Researcher: The target is a polymerase nucleotidyl transferase domain-containing protein from Actinomycetota.

Target sequence: MTTTEAIISQIHSEAQKADELRAHATDMLVSAVRTGHAAGLTQRQIAHAVGRSQPEVSRLLRFRGTTPLGQRLQRRRPQVLEILRQAGITNPRVFGSVARGEDHEDSDIDLLVDLPKGFGLFDLSAVEQELSGILGVSVDIVPARALFRLPDSHATSEAVPL

Starting minibinder: GDLERYRRLSREYREAKEDAEENGNEEGYLKAYKKFNRFLVKLQKKYAKRSPPEKAEKLKRLINAPFLKDSGDEEIFKHAFGV

In silico complex, binder last:
């Protein structure tokens, strides 16, 4: 290994360490924000407590990708939101393995949404196909009304705003 | 055939929904819900290839119109597919 190669390896390692520390600090902040949210604090109260803006608190409460698939979903968020908006679908949330960071390469992406009146199965299937094309995996869209009568819905409670 | 598959998946969906409402088995319900919905979409596409455009559009409307309220109704399937 040349001296130049050793220096390149060293600065690469130092950069990786810095990235890990930044990720850890972000995780701590997200955890604090989510604790406040679960306790019933408003986003304004949380923002004051953690010394951040309310828009940043809102962003920290949204879905954050921790796996390759989750990161792809987060990166493609603007395209996903536009497709959903054009279909009249609102309040998109992520649940399931991707929301928990437990997904694998071939995992489905599960979305929980609110559908407009008169929105049918074929309309839903067409949106699922379009999103699957953008995201490279199967996308399952579940309307919130399908879960309405279920006691203590796991999908509803774990769902994270996209 | 398709009618037998419809009856089985419809029954599984209804049973899973009842189980989820009574016992909280949400995962079972969502699995049955997705499986039944995928089957209905595939079924309509199959008949759309075999049917005049007017019949294919009618079948699509019939499946859509009541579906998200109670997609397990066998009478809707029989009416839609002439069984």
């Amino acid at each position: 290994m040349t001296t130049t190669e050793a220096i390149i390896s060293q600065i690469h390692s130092e950069a990786q360490k810095a990235d890990e520390l930044r990720a850890h600090a972000t995780d701590m902040l997200v955890s604090a924000v989510r604790t406040g949210h679960a306790a019933g604090l408003t986003q304004r109260q949380i923002a004051h407590a953690v010394g951040r803006s309310q828009p940043e608190v809102s962003r920290l409460l949204r879905f954050r990708g921790t796996t390759p698939l989750g990161q792809r979903l987060q990166r493609r968020r603007p395209q996903v939101l536009e497709i959903l908006r054009q279909a009249g679908i609102t309040n998109p949330r992520v649940f399931g393995s991707v929301a928990r960071g437990e997904d694998h390469e071939d995992s489905d992406i599960d979305l929980l949404v609110d559908l407009p009146k008169g929105f049918g199965l074929f309309d839903l299937s067409a949106v699922e196909q379009e999103l699957s094309g953008i995201l490279g995996v199967s996308v399952d869209i579940v309307p919130a009304r399908a879960l309405f009568r279920l006691p203590d819905s796991h999908a509803t409670s774990e769902a994270v705003p996209l | 055939g398709d009618l037998e598959r419809y009856r089985r998946l419809s029954r599984e969906y209804r049973e899973a929904k009842e189980d989820a409402e009574e016992n909280g088995n949400e995962e079972g319900y969502l699995k049955a819900y997705k499986k039944f919905n995928r089957f209905l979409v595939k079924l309509q596409k199959k008949y759309a290839k075999r049917s005049p455009p007017e019949k294919a559009e009618k079948l699509k409307r019939l499946i859509n119109a009541p579906f998200l309220k109670d997609s397990g109704d066998e009478e809707i399937f029989k009416h839609a597919f002439g069984v």

Modeller: The structures and binding effects here are computed predictions, so experiments might show something different.

Researcher: The first candidate makes L30->D, V41->F and N64->F in the binder. L30 rests on target V142, and V41 on target L121 and S125. N64 touches target G120 and hydrogen-bonds to the backbone of L121 and F122. What happens?

Modeller: This is predicted to diminish binding sharply, and no reliable complex emerges. Phenylalanine cannot make asparagine's side-chain hydrogen bonds, and aspartate probably suits target V142 poorly. The starting sequence remains the working design, on which candidates are built.

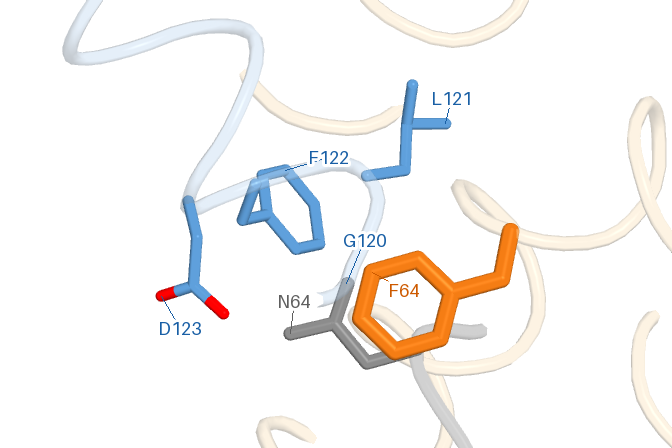
Binder N64->F overlaid on the starting pose, with the old side chain gray, the new one orange and target G120, L121, F122 and D123 blue. These views use one predicted model apiece and draw its polar contacts as dashes; only those that persist from model to model count as bonds in the text.

Researcher: What about R38->V, L40->H and L68->V? R38 forms salt bridges with target D108 and D140, L40 meets target L121, and L68 grazes target F119 and R145.

Modeller: Predicted binding is greatly diminished. V38 and V68 make no lasting contact, while H40 still meets target L121. Lost charge pairing and a more polar neighbor for that leucine are plausible causes.

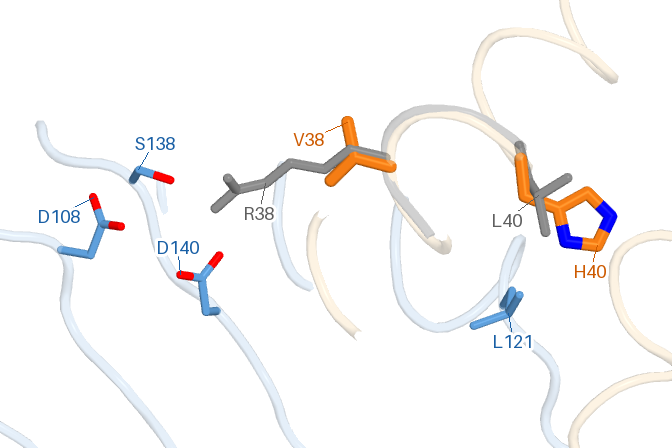
Binder R38->V and L40->H, with target D108, L121, S138 and D140.

Researcher: And R38->D, K45->R and L68->F? Besides those same R38 and L68 contacts, this involves K45, which brushes target Q129.

Modeller: The set is predicted to diminish binding. D38 lies near target E128, suggesting repulsion. R45 skims the target, F68 has no stable contact, and binder F67 leaves target L121. Binder K34 trades its salt bridge to target D110 for one to E128.

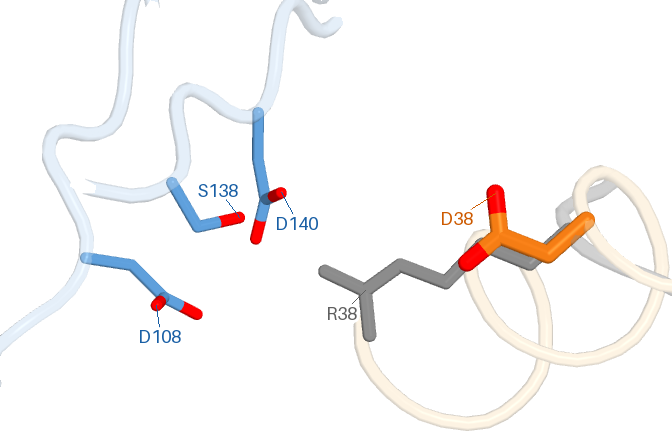
Binder R38->D, with target D108, S138 and D140.

Researcher: Consider Y29->I, V41->M and K60->I. Y29 lies against target A146, L147 and L150, hydrogen-bonding to the A146 backbone. V41 meets target L121 and S125, and K60 meets target F122.

Modeller: Binding is predicted to diminish steeply, with no trustworthy pose. Isoleucine lacks tyrosine's reach and hydroxyl, which may matter, though the other substitutions could contribute.

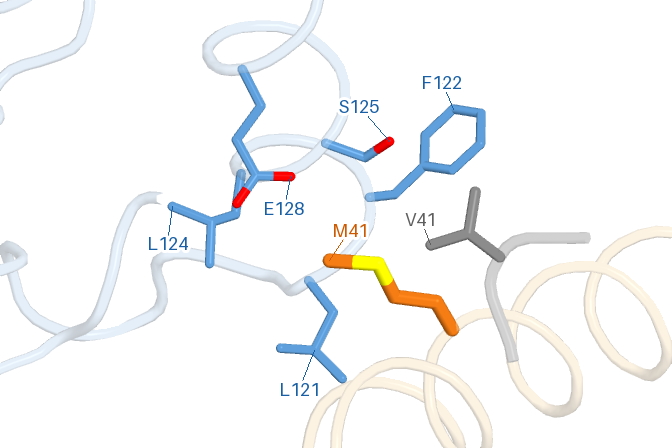
Binder V41->M, with target L121, F122, L124, S125 and E128.

Researcher: How do E26->M, Y29->F and Q44->M fare? E26 touches target L150 and hydrogen-bonds to S153 and the backbone of H154 and A155. Y29 bonds to target A146, and Q44 rests on target F122.

Modeller: They are predicted to diminish binding. M26 and F29 still touch target L150, now joined by binder K17 and E21, and M44 stays on target F122. The added packing apparently cannot replace the hydrogen bonds lost at 26 and 29.

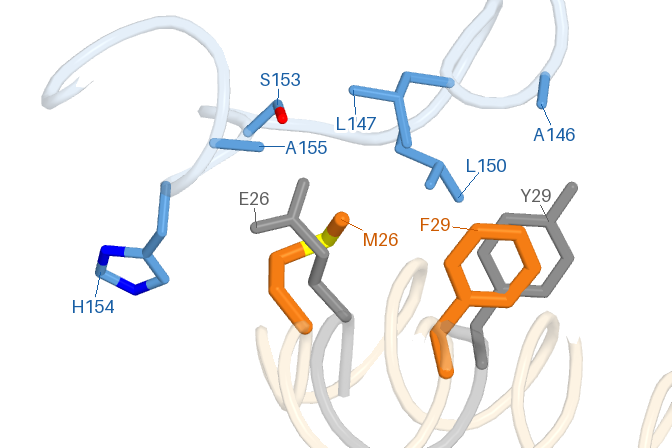
Binder E26->M and Y29->F, with target A146, L150, S153, H154 and A155.

Researcher: Take E21->L, V41->N and L68->Q. E21 lightly touches target R149, L150 and P151, V41 sits on target L121 and S125, and L68 grazes target F119 and R145.

Modeller: That combination is predicted to diminish binding severely, leaving the binder's placement uncertain. A polar asparagine beside target L121 is one possible cause.

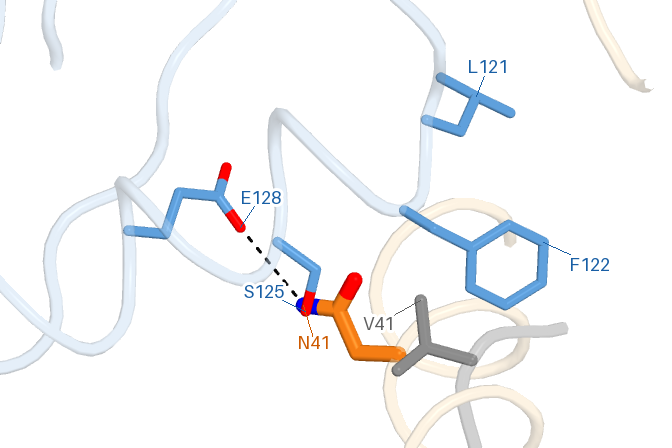
Binder V41->N, with target L121, F122, S125 and E128.

Researcher: What of E21->I, Q44->Y and L68->Q? E21 and L68 have those same light contacts, and Q44 lies against target F122.

Modeller: Together they are predicted to boost binding, and this becomes the working design. Y44 stays on target F122, I21 remains peripheral, and Q68 brushes target G118 through G120 and R145. Binder Y29 loses target L147. Pairing aromatic rings at F122 may help, but no substitution is isolated.

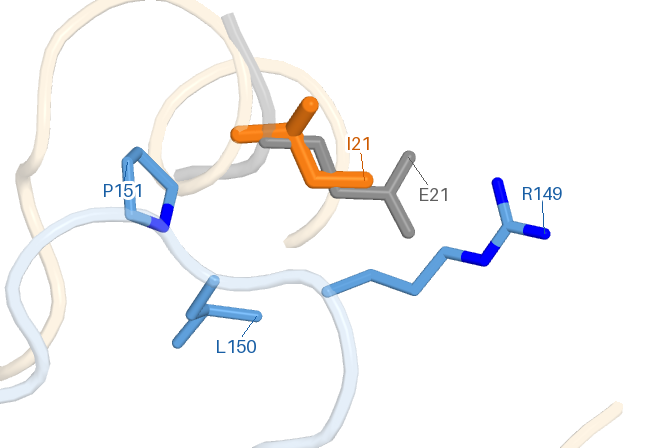
Binder E21->I, with target R149, L150 and P151.

Researcher: From there, what do N37->H, L40->A and I63->V do? N37 and L40 contact target L121, and I63 contacts target F122.

Modeller: They are predicted to diminish binding greatly. H37 reaches target L121 and L124, but A40 and V63 hardly reach their partners, and binder L30 loses target L147. The shorter side chains probably loosen the hydrophobic packing.

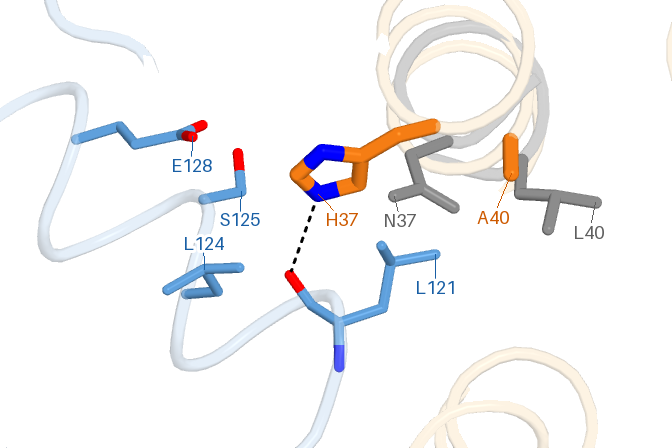
Binder N37->H and L40->A, with target L121, L124, S125 and E128.

Researcher: Suppose the substitutions are L30->K, L40->F and N64->L. L30 nestles against target F95, V142 and L147, and L40 against target L121. N64 touches target G120 and F122 and bonds to the L121 backbone.

Modeller: Expected binding diminishes sharply, and no dependable pose results. Charge in a hydrophobic patch and loss of the backbone hydrogen bond are both likely liabilities.

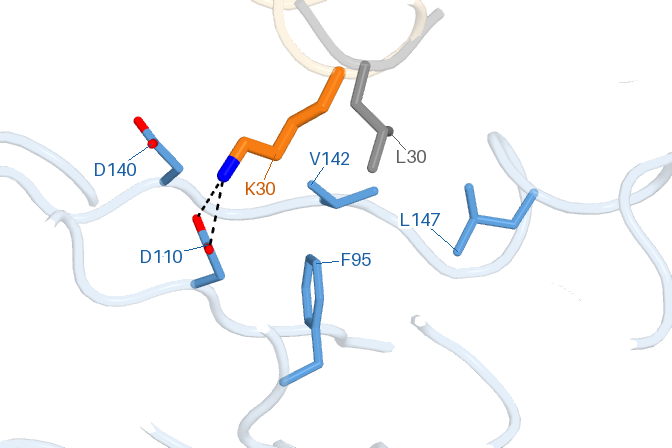
Binder L30->K, with target F95, D110, D140, V142 and L147.

Researcher: What about A20->L, F67->M and D70->A? A20 touches target L150, F67 spans target L115, G120, L121 and L124, and loop residue D70 has no regular partner.

Modeller: This candidate is predicted to diminish binding heavily. L20 keeps target L150, but M67 retains only G120 and L121. Binder E26 loses target L150, while Y29 regains target L147. Losing the ring's broad coverage may be costly, as may extra bulk at 20.

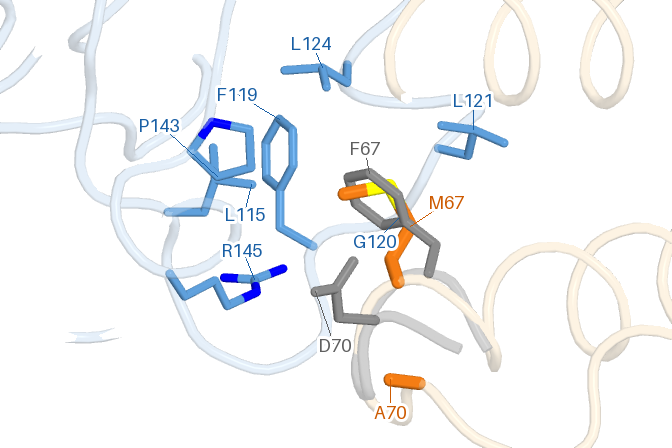
Binder F67->M and D70->A, with target L115, G120, L121, L124 and R145.

Researcher: And A20->I, L30->F and Y44->M? On the target, A20 meets L150, L30 meets F95, V142 and L147, and Y44 meets F122.

Modeller: Binding is predicted to diminish greatly. Without a credible complex, crowding at 20 or 30 is only a guess, as is a cost from removing the ring at 44.

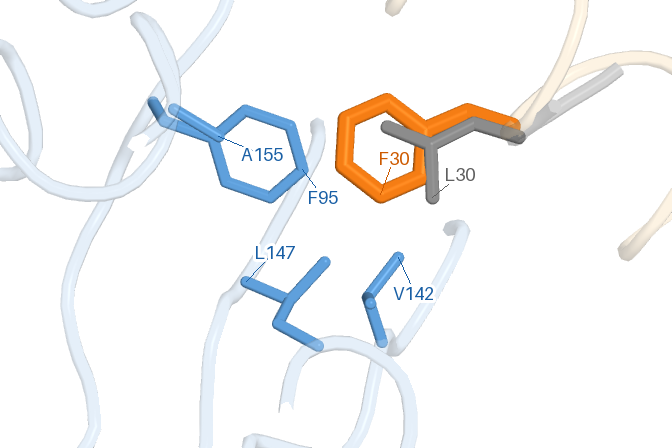
Binder L30->F, with target F95, V142, L147 and A155.

Researcher: How about R5->E, K17->L and Q68->E? R5 and K17, in the first helix, have no persistent target contact, while Q68 skims target G118 through G120 and R145.

Modeller: Predicted binding is essentially unchanged, so the working design stays. L17 grazes target R149 and L150, E5 and E68 hold no contact, and binder E26 loses its packing against target A155. These peripheral substitutions may matter little, or offset one another.

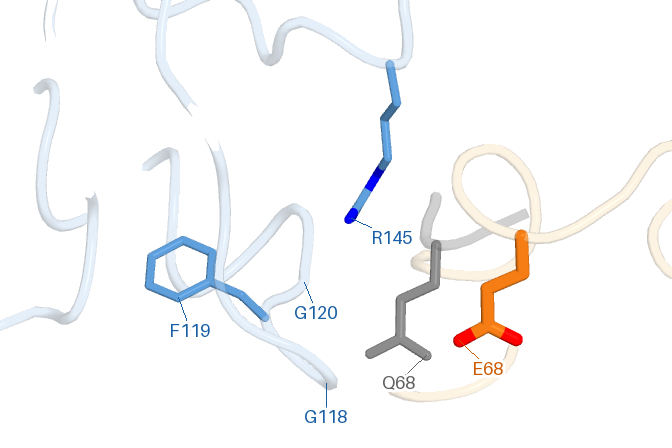
Binder Q68->E, with target G118, F119, G120 and R145.

Researcher: Consider Y44->E, F67->Y and Q68->E. Y44 rests on target F122, F67 covers the patch around target L115 and L124, and Q68 brushes the target's G118 loop.

Modeller: These are predicted to diminish binding. E44 keeps target F122 and E68 grazes target R145, but Y67 disengages. Its hydroxyl may suit that nonpolar patch poorly. A new salt bridge from binder D70 to target R149 apparently fails to compensate.

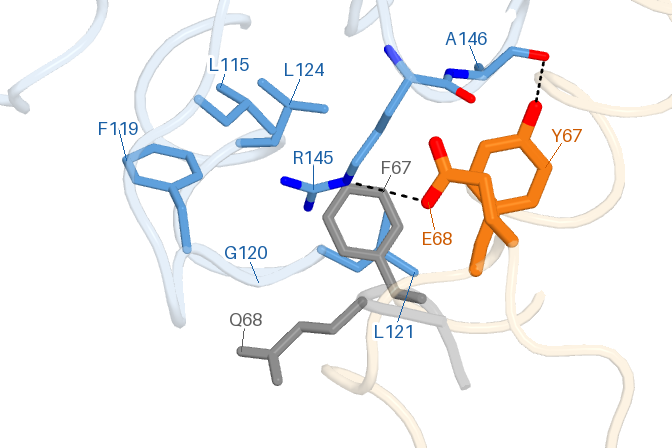
Binder F67->Y and Q68->E, with target L115, F119, L121, L124 and R145.

Researcher: What follows from A20->F, E26->Y and K34->R? A20 touches target L150, E26 hydrogen-bonds along target S153 to A155, and K34 pairs with target D140.

Modeller: The prediction is severely diminished binding, with no well-defined pose. Arginine preserves the charge, so the likelier problems are bulky rings near target L150 and the loss of glutamate's hydrogen bonds.

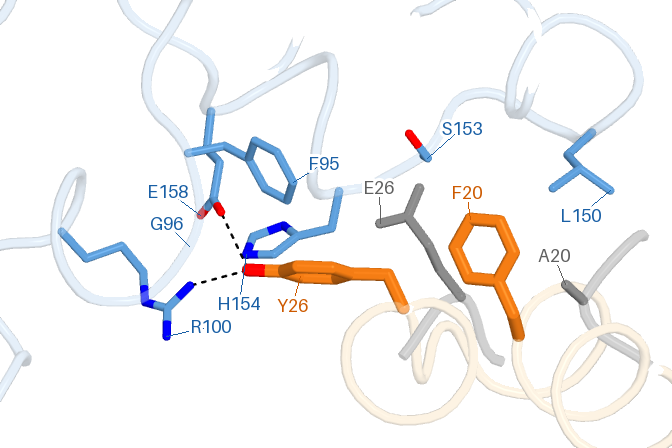
Binder E26->Y and A20->F, with target F95, L150, S153 and H154.

Researcher: Take N37->M, V41->L and I63->Y. On the target, N37 contacts L121, V41 contacts L121, F122 and S125, and I63 contacts F122.

Modeller: This is predicted to diminish binding. M37 and L41 keep target L121, but Y63 only brushes it, and both L41 and Y63 lose F122. Binder E26 also loses target L150. Shape seems to matter here as well as hydrophobicity.

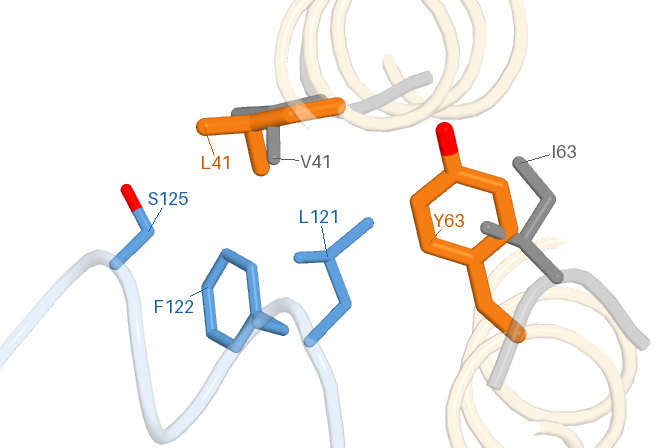
Binder V41->L and I63->Y, with target L121, F122 and S125.

Researcher: And K60->Y, N64->Y and Q68->W? K60 lies on target F122, N64 bonds to the target's L121 backbone, and Q68 skims the preceding loop.

Modeller: Modelled binding diminishes steeply. Y60 keeps target F122, Y64 bonds to the target's F119 backbone instead, and W68 finds no lasting partner. Farther away, binder E26 and L30 lose some packing, suggesting that the large rings shift the binder's seating.

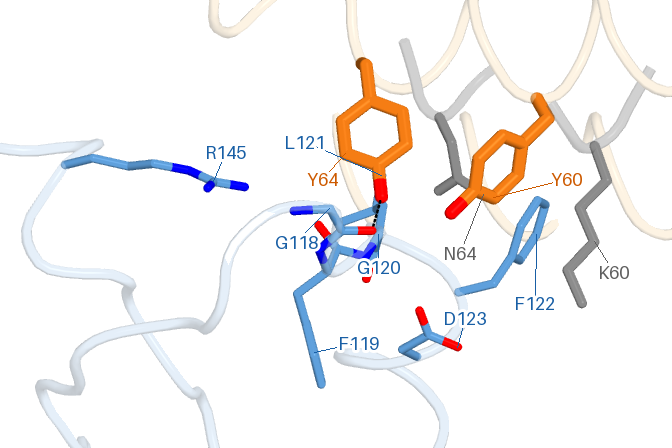
Binder N64->Y and K60->Y, with target F119, G120, L121 and F122.

Researcher: What about K17->L in the first helix, with A65->I and P66->A in the third? None of the old residues consistently touches the target.

Modeller: They are predicted to boost binding greatly, and all three enter the working design. L17 grazes target R149 and L150, binder I21 now settles against R149, and I65 and A66 have no stable target contact. These contacts hardly explain so large a gain. Replacing proline may steady the helix carrying N64 and F67. K17->L also appears in the neutral candidate, hinting that the other two matter, though neither is isolated.

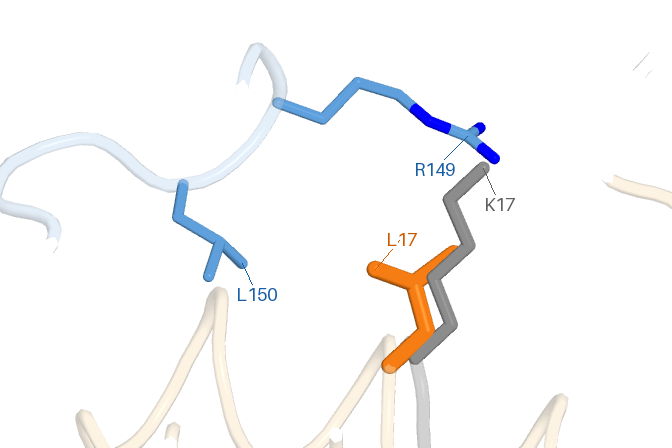
Binder K17->L, with target R149 and L150.

Researcher: How do E26->I, Y33->I and I63->K fare? E26 bonds along target S153 to A155, Y33 rests on target P143 and A146, and I63 on target L121 and F122.

Modeller: They are predicted to diminish binding sharply, and no convincing complex forms. Probable costs include the lost hydrogen bonds at 26 and a charge placed against hydrophobic residues at 63.

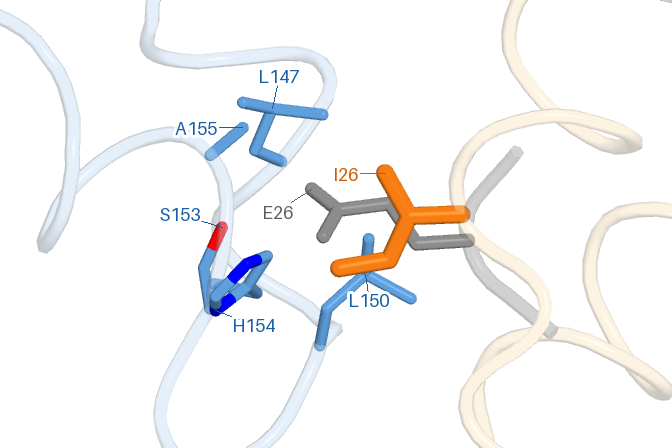
Binder E26->I, with target L147, L150, S153, H154 and A155.

Researcher: Which design comes out best overall?

Modeller: The one carrying K17->L, E21->I, Q44->Y, A65->I, P66->A and L68->Q. Together these are predicted to boost binding greatly over the start, with a confidently modelled interface.

Final sequence: GDLERYRRLSREYREALEDAIENGNEEGYLKAYKKFNRFLVKLYKKYAKRSPPEKAEKLKRLINIAFQKDSGDEEIFKHAFGV

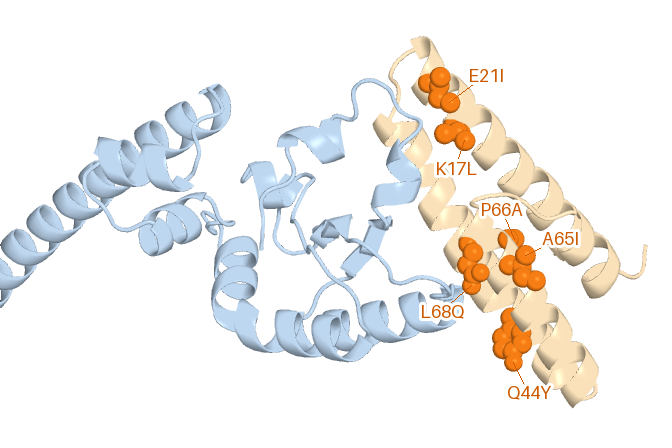
The whole final complex, with the target pale blue, the binder pale orange and side chains that differ from the start as orange spheres.

Researcher: What does this target want from a binder?

Modeller: The predictions favor close packing around target L121 and F122, supplied by binder N37, aliphatic L40, V41 and I63, the long K60 side chain, and aromatic Y44 and F67. Elsewhere they favor leucine at 30 against target F95 and V142, tyrosine at 33 against target P143 and A146, and a small residue at 20 beside target L150.

The favored polar anchors are binder E26, bonding to target S153 through A155, and Y29 and N64, bonding to the target backbone at A146 and L121. Positive K34 and R38 pair with the acidic patch around target D140. A third helix without P66 may support the interface from behind.

Because the substitutions come in groups, each preference is an inference. Overall, the predictions argue against trading hydrogen-bonding anchors for hydrophobic bulk, putting charge into nonpolar patches, removing the positive charge at 38, or resizing the aliphatic side chains that already fit.